Designing a minibinder for Enterococcus guanylate kinase

The binder covers a surface of Enterococcus guanylate kinase where strands and loops run between helices, mixing aromatic and aliphatic side chains with many charged ones. All structures and binding outcomes here are computational estimates, and none has been measured.

The target sequence is: MNHCYLFIGPSGSGKTTLAEKAFNPEQKIISYTTRAPRENEEHGRDYYFVSKKEFKQMVNHDQFAEYDVYDDHFYGIAKSTLSEALAIGDCYDPITTTGFINLYRVFGEQMVPIWINISRETMITRLEKRASAGDLERRLAIFQEDQESLERLKKFPNLIEIDGETSLDSMLSQLRQALK

The starting binder, 69 residues long, is: QMTPEELRRLLERLERYGPEGMAGISMDQLEEYFELKYAARARGDADLADIIEKIAEYAKEAATRYDAQ

Structure prediction before any mutation:
Amino acid sequence: MNHCYLFIGPSGSGKTTLAEKAFNPEQKIISYTTRAPRENEEHGRDYYFVSKKEFKQMVNHDQFAEYDVYDDHFYGIAKSTLSEALAIGDCYDPITTTGFINLYRVFGEQMVPIWINISRETMITRLEKRASAGDLERRLAIFQEDQESLERLKKFPNLIEIDGETSLDSMLSQLRQALK
Amino acid sequence: QMTPEELRRLLERLERYGPEGMAGISMDQLEEYFELKYAARARGDADLADIIEKIAEYAKEAATRYDAQ
């Protein structure tokens, strides 16, 4: 049985870096977006770039397993994209807690949530180099959201928790041990 | 523009009766719920952001049934 490994964690957790170290780039799920491609991005590699009209048609025809809005643009994971990737092999994506739950509703135990644990102090420290004085309230909101996310994820029997206070090599070792 | 109290009442109705009352919701209306959620998060109002996220999830279900008539 092939699996999709879904990396969930707060900003600064290292979830994207860990995922990219653990998997080949070809294993990443390619999302749809209504955002215009950036200079270094290619359709079918980084995203499937579509118009808002095309995105709406896909929603109306129930073609997405999950979608959300970020920075005034829609992002979605098509049911066909994920089912085709799982037919080939294991795949991965960084995702939100609600995004994972929606994917799990469609695909079940093939969706494997991976949570990167960091302390509130570590999160604040990693963000402080770029934070202004006004970012404290944002940091507190992020921490509260993270606690609620983990509690929601603990209901899933296949949850993998990684200690994000350790080195990247240690996190990779933890992940590989959990996947045995 | 819905108030926080109106949003709480909407969630209560959705949880009790399901999303049937949202059938035919447009993508622009969906976008409004997501924008309200991110605005509440940016202010640090995690409780309201959670309420709006739940509303948005019901709205997504209703949008999927847009052409069911």

The binder meets the target through its second and third helices. Each trial makes substitutions in the parent, meaning the best design so far.

What do Leu30Ile and Glu31Ile do in the second helix? The variant scores far above the start and becomes the parent. The pose shifts, and binder position 30 moves from target Tyr67 to Phe74. Position 31 gives up a salt bridge to target Lys52 and now lies against Val69 as well as Phe74. Removing an acid from beside target Asp72 plausibly helps, though the two substitutions cannot be judged separately.

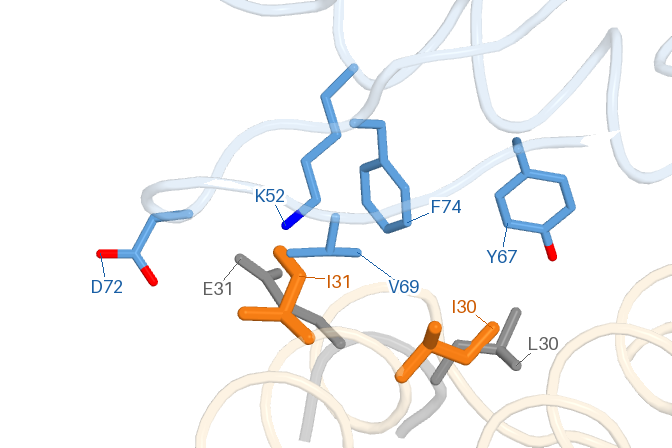
Glu31Ile and Leu30Ile, with old side chains gray, new ones orange, and target Lys52, Tyr67, Val69, Asp72 and Phe74 blue. The close-ups each come from a single predicted structure, whose polar contacts are dashed; the text follows the consensus of the predictions, so the two can differ.

How does Met27Ile in the second helix fare with Ala46Glu in the third? The pair scores far below the parent. In a shifted pose, Ile27 touches target Asn60 but loses Phe55 and Phe74, suggesting that methionine's reach matters. Binder position 46, now acidic, trades target Glu145 for Ala141.

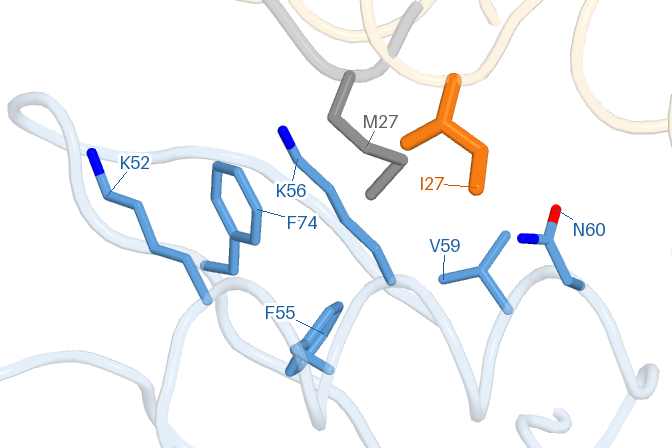
Met27Ile among target Phe55, Lys56, Val59, Asn60 and Phe74.

What about Ile30Val with Lys60Tyr in the third helix? This is computed to be strongly unfavorable, and no reliable pose emerges. The parent's Lys60 forms a salt bridge with target Glu66, rests on Tyr67 and hydrogen-bonds to its backbone. Tyrosine lacks the charge for that bridge, while the shorter Val30 may miss target Phe74.

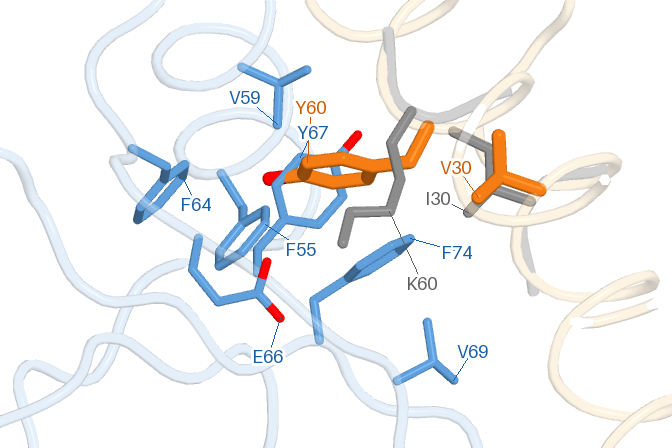
Lys60Tyr and Ile30Val laid onto the parent's pose, near target Glu66, Tyr67 and Phe74.

Where do Ala42Glu in the second helix and Glu57Asn in the third lead? The design scores far below the parent, and its placement is uncertain. Binder Ala42 only grazes target Arg138, whereas Glu57 contacts target Thr98 and hydrogen-bonds to Asn102. Asparagine may be too short to do the same.

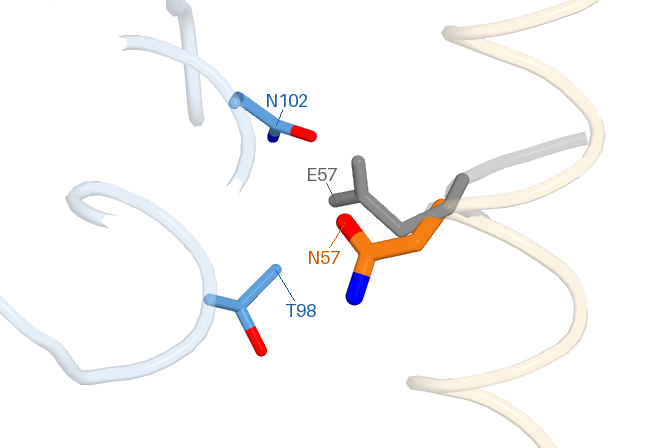
Glu57Asn beside target Thr98 and Asn102.

What happens with Glu53Ser and Ala63Gln, both in the third helix? They are computed to be very unfavorable. Gln63 gains a hydrogen bond to target Asn60, but Ser53 loses one to Thr98, and binder Met27 and Ile30 slip off target Phe55 and Phe74 respectively. The new bond apparently cannot repay those losses.

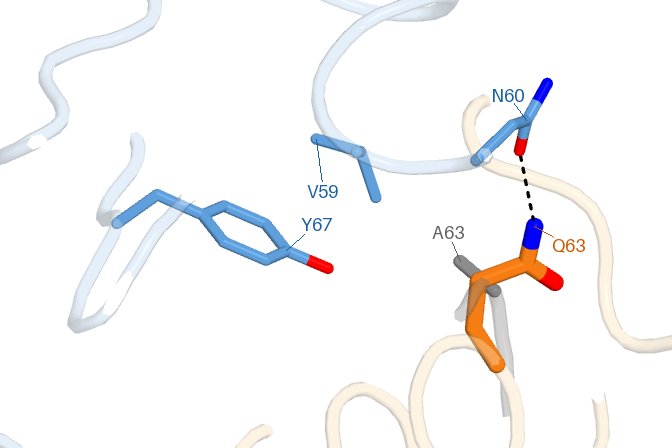
Ala63Gln near target Val59, Asn60 and Tyr67.

How does the binder take Asp28Glu in the second helix with Lys60Phe? It scores far below the parent and has no dependable pose. Glu28 retains the charge that Asp28 pairs with target Lys52, so suspicion falls more on Phe60, which cannot form a salt bridge with target Glu66.

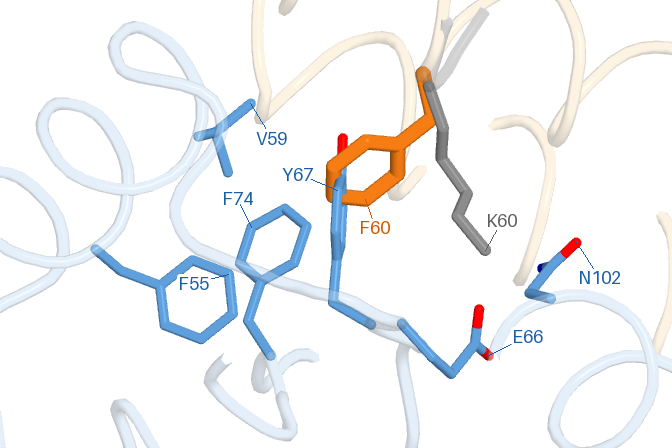
Lys60Phe laid onto the parent's pose, near target Glu66 and Tyr67.

What follows from Met27Val and the loop substitution Gly44Ile? The result is computed to be strongly unfavorable, with no trustworthy model of the complex. Valine probably cannot span the nonpolar patch that Met27 covers. Isoleucine could also strain the loop, where flexible Gly44 only brushes target Ala141.

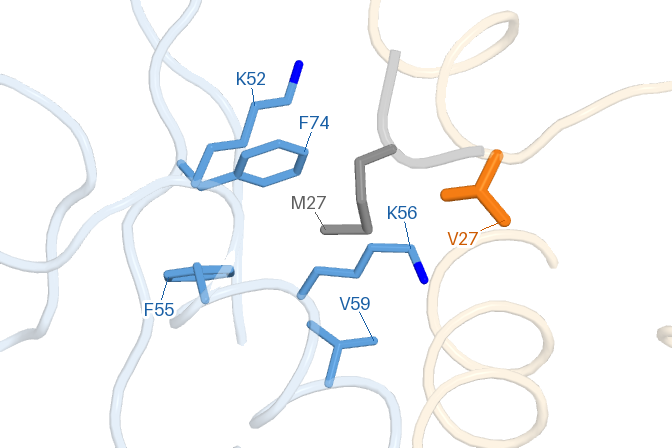
Met27Val laid onto the parent's pose, near target Phe55, Lys56, Val59 and Phe74.

How do Glu35Arg in the second helix and Ala46Leu fare? Together they score above the parent, and both are carried forward. Arg35 turns a likely repulsion from target Asp72 into a salt bridge, and binder Ile31 now touches that aspartate too. Leu46 stays against target Glu145 with a larger nonpolar side chain. Charge matching is an appealing explanation, but either substitution may contribute.

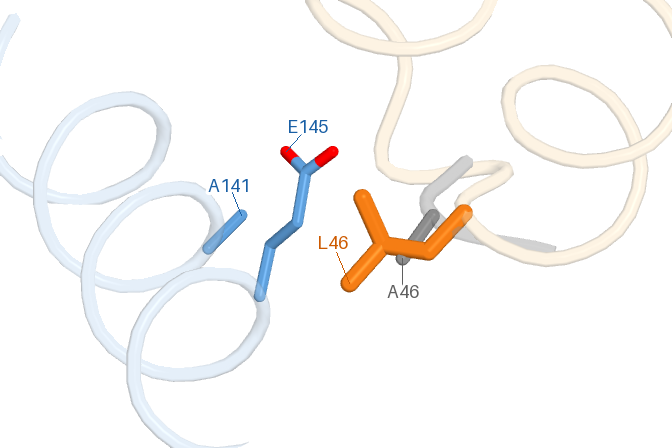
Ala46Leu beside target Ala141 and Glu145.

What does Glu57Gln do alongside Gln69Arg at the binder's C-terminus? The combination is computed to be unfavorable. Gln57 keeps its contacts with target Thr98 and Asn102 and removes a like charge near Glu66, while Arg69 merely skims target Asp62. The cost may lie elsewhere: binder Glu53 and Thr64 lose their hydrogen bonds to the target, and Phe34 leaves target Asp68.

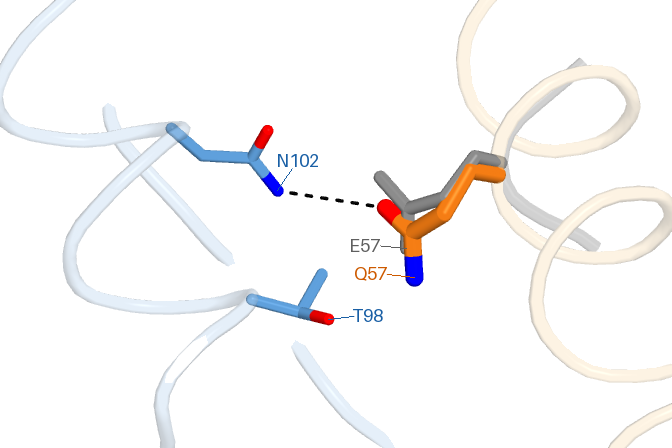
Glu57Gln beside target Thr98 and Asn102.

And Phe34Asn in the second helix with Glu53Asp? This variant scores far below the parent. Asn34 hydrogen-bonds to the backbone of target Val69 but no longer covers Asp68. Asp53 loses the bond to target Thr98 while staying near the like charge of Glu145, and binder Lys60 switches its salt bridge from target Glu66 to Asp68. Both new side chains may simply be too small.

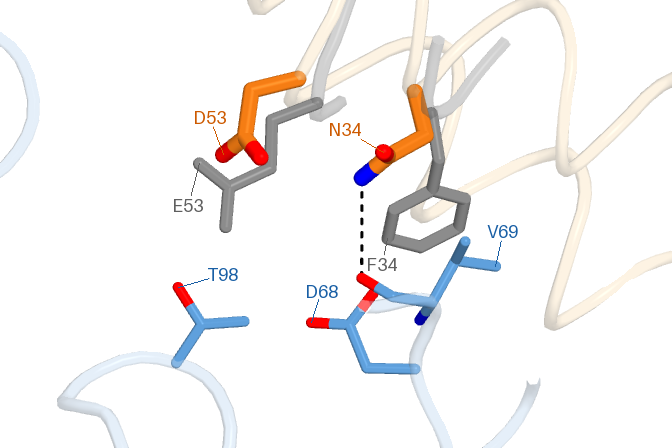
Phe34Asn and Glu53Asp with target Asp68, Val69 and Thr98.

What comes of Ile30Leu with Leu46Ser? The pair scores below the parent. Leu30 still meets target Phe74, but Ser46 leaves target Glu145 and scarcely reaches Glu148, which now has the binder's acidic Asp50 nearby. Lost packing at position 46 seems the likelier cause.

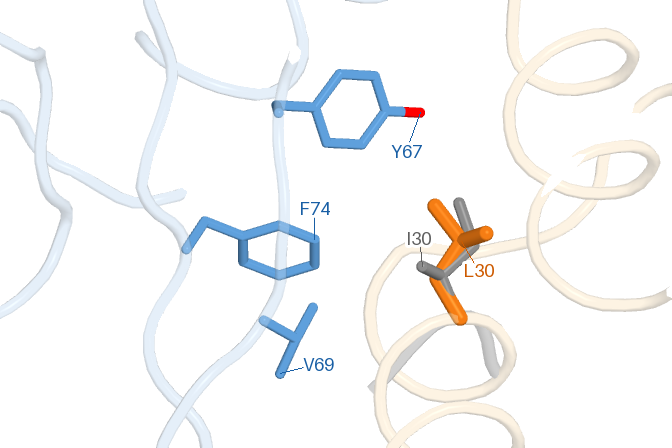
Ile30Leu near target Tyr67, Val69 and Phe74.

How does Ile31Val do with Asp67Pro in the binder's tail? The change is computed to be favorable, and this variant becomes the parent. Although smaller, Val31 still touches target Val69, Asp72 and Phe74. Pro67 settles against target Asn60, where aspartate has no lasting contact, and its ring may also steady the tail.

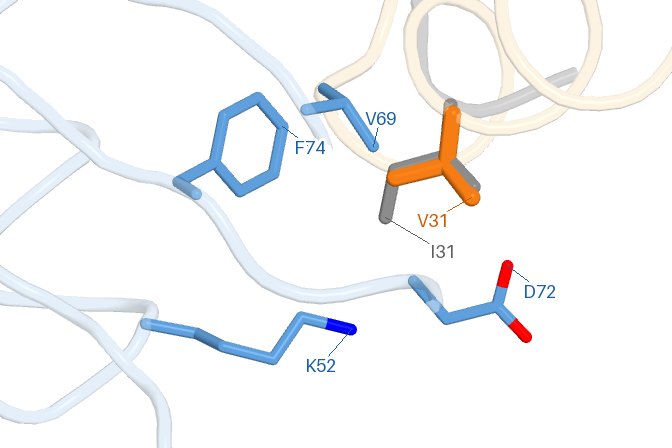
Ile31Val among target Lys52, Val69, Asp72 and Phe74.

What is the effect of Val31Met and Leu46Val? The design scores about level with the parent, which stays in place. Met31 additionally reaches target His73 and Val46 adds target Ile142, but binder Ile30 loses target Phe74. Both substituted positions appear to accept some variety in nonpolar shape.

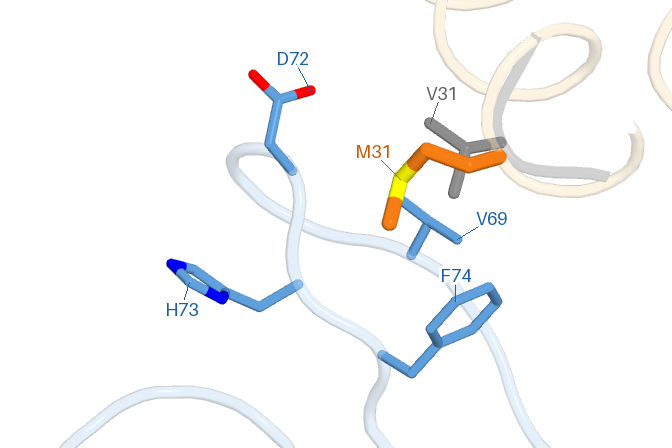
Val31Met among target Val69, Asp72, His73 and Phe74.

What about Val31Leu with Lys60Arg? They are computed to be highly unfavorable, leaving the pose unresolved. With no new contacts to inspect, the cause is unclear. Arginine keeps the charge but may not fit lysine's place by target Glu66 and Tyr67, or leucine may sit awkwardly against target Val69 and Phe74.

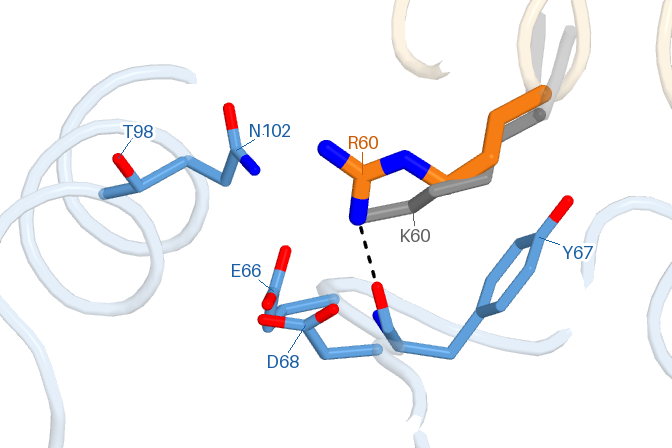
Lys60Arg near target Glu66, Tyr67 and Asp68.

Where do Arg35Lys and Glu57Leu leave the design? It scores far below the parent. Lys35 preserves the salt bridge to target Asp72, whereas Leu57 cannot hydrogen-bond to target Asn102 and hardly meets Thr98. Binder Ile30, Val31 and Thr64 also lose contacts. Position 57 looks the more probable source of trouble.

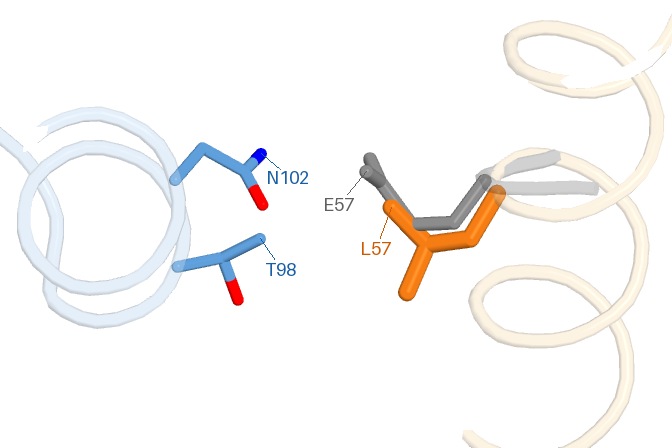
Glu57Leu beside target Thr98 and Asn102.

What do Ile30Phe and Glu53Gln bring? The outcome is computed to be strongly unfavorable. Phe30 reaches target Tyr67 as well as Phe74, but binder Met27 and Val31 lose target Val59 and Val69 respectively, as though the ring crowds its neighbors. Gln53 also drops the hydrogen bond to target Thr98.

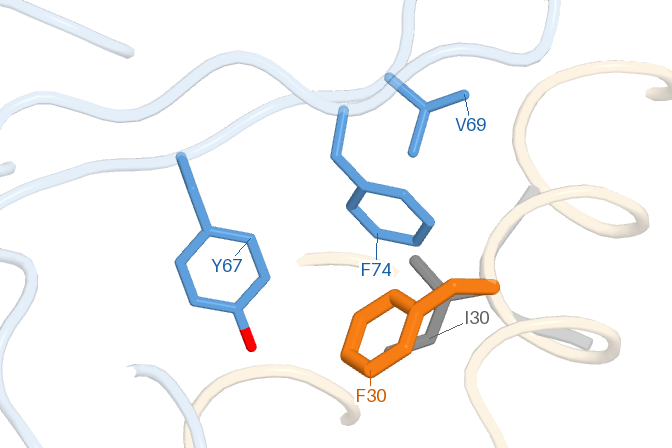
Ile30Phe near target Tyr67, Val69 and Phe74.

The best design overall carries Leu30Ile, Glu31Val, Glu35Arg, Ala46Leu and Asp67Pro. It scores far above the start, and its interface is predicted with confidence.

Its sequence is: QMTPEELRRLLERLERYGPEGMAGISMDQIVEYFRLKYAARARGDLDLADIIEKIAEYAKEAATRYPAQ

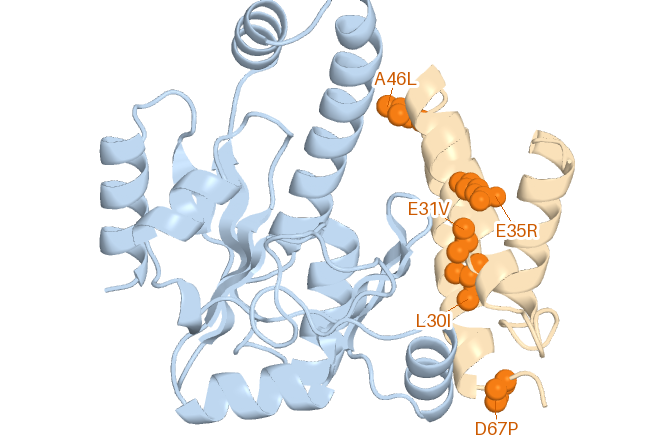
The whole final complex, with the target pale blue, the binder pale orange and side chains that differ from the start as orange spheres.

Along the binder's second helix, the predictions favor a nonpolar face over target Phe55, Val59, Val69 and Phe74: long Met27, aliphatic Ile30, valine or a similar residue at 31, and aromatic Phe34. Beside that face, binder Arg35 and Arg41 pair with target Asp72 and Glu145, and binder Tyr38 hydrogen-bonds to the backbone of target Val69.

Along the third helix, they favor a nonpolar residue at 46, glutamates at 53 and 57 that bond to target Thr98 and Asn102, and lysine at 60 for target Glu66 and Tyr67. Binder Thr64 and the tail's Pro67 extend the interface to target Val59 and Asn60.

The predictions disfavor designs that shorten binder Met27 or Phe34, put a ring at 30 or an acid beside target Asp72, or replace binder Glu53, Glu57 or Lys60, even with close chemical relatives. Because the substitutions come in pairs, each preference for a single position remains an inference.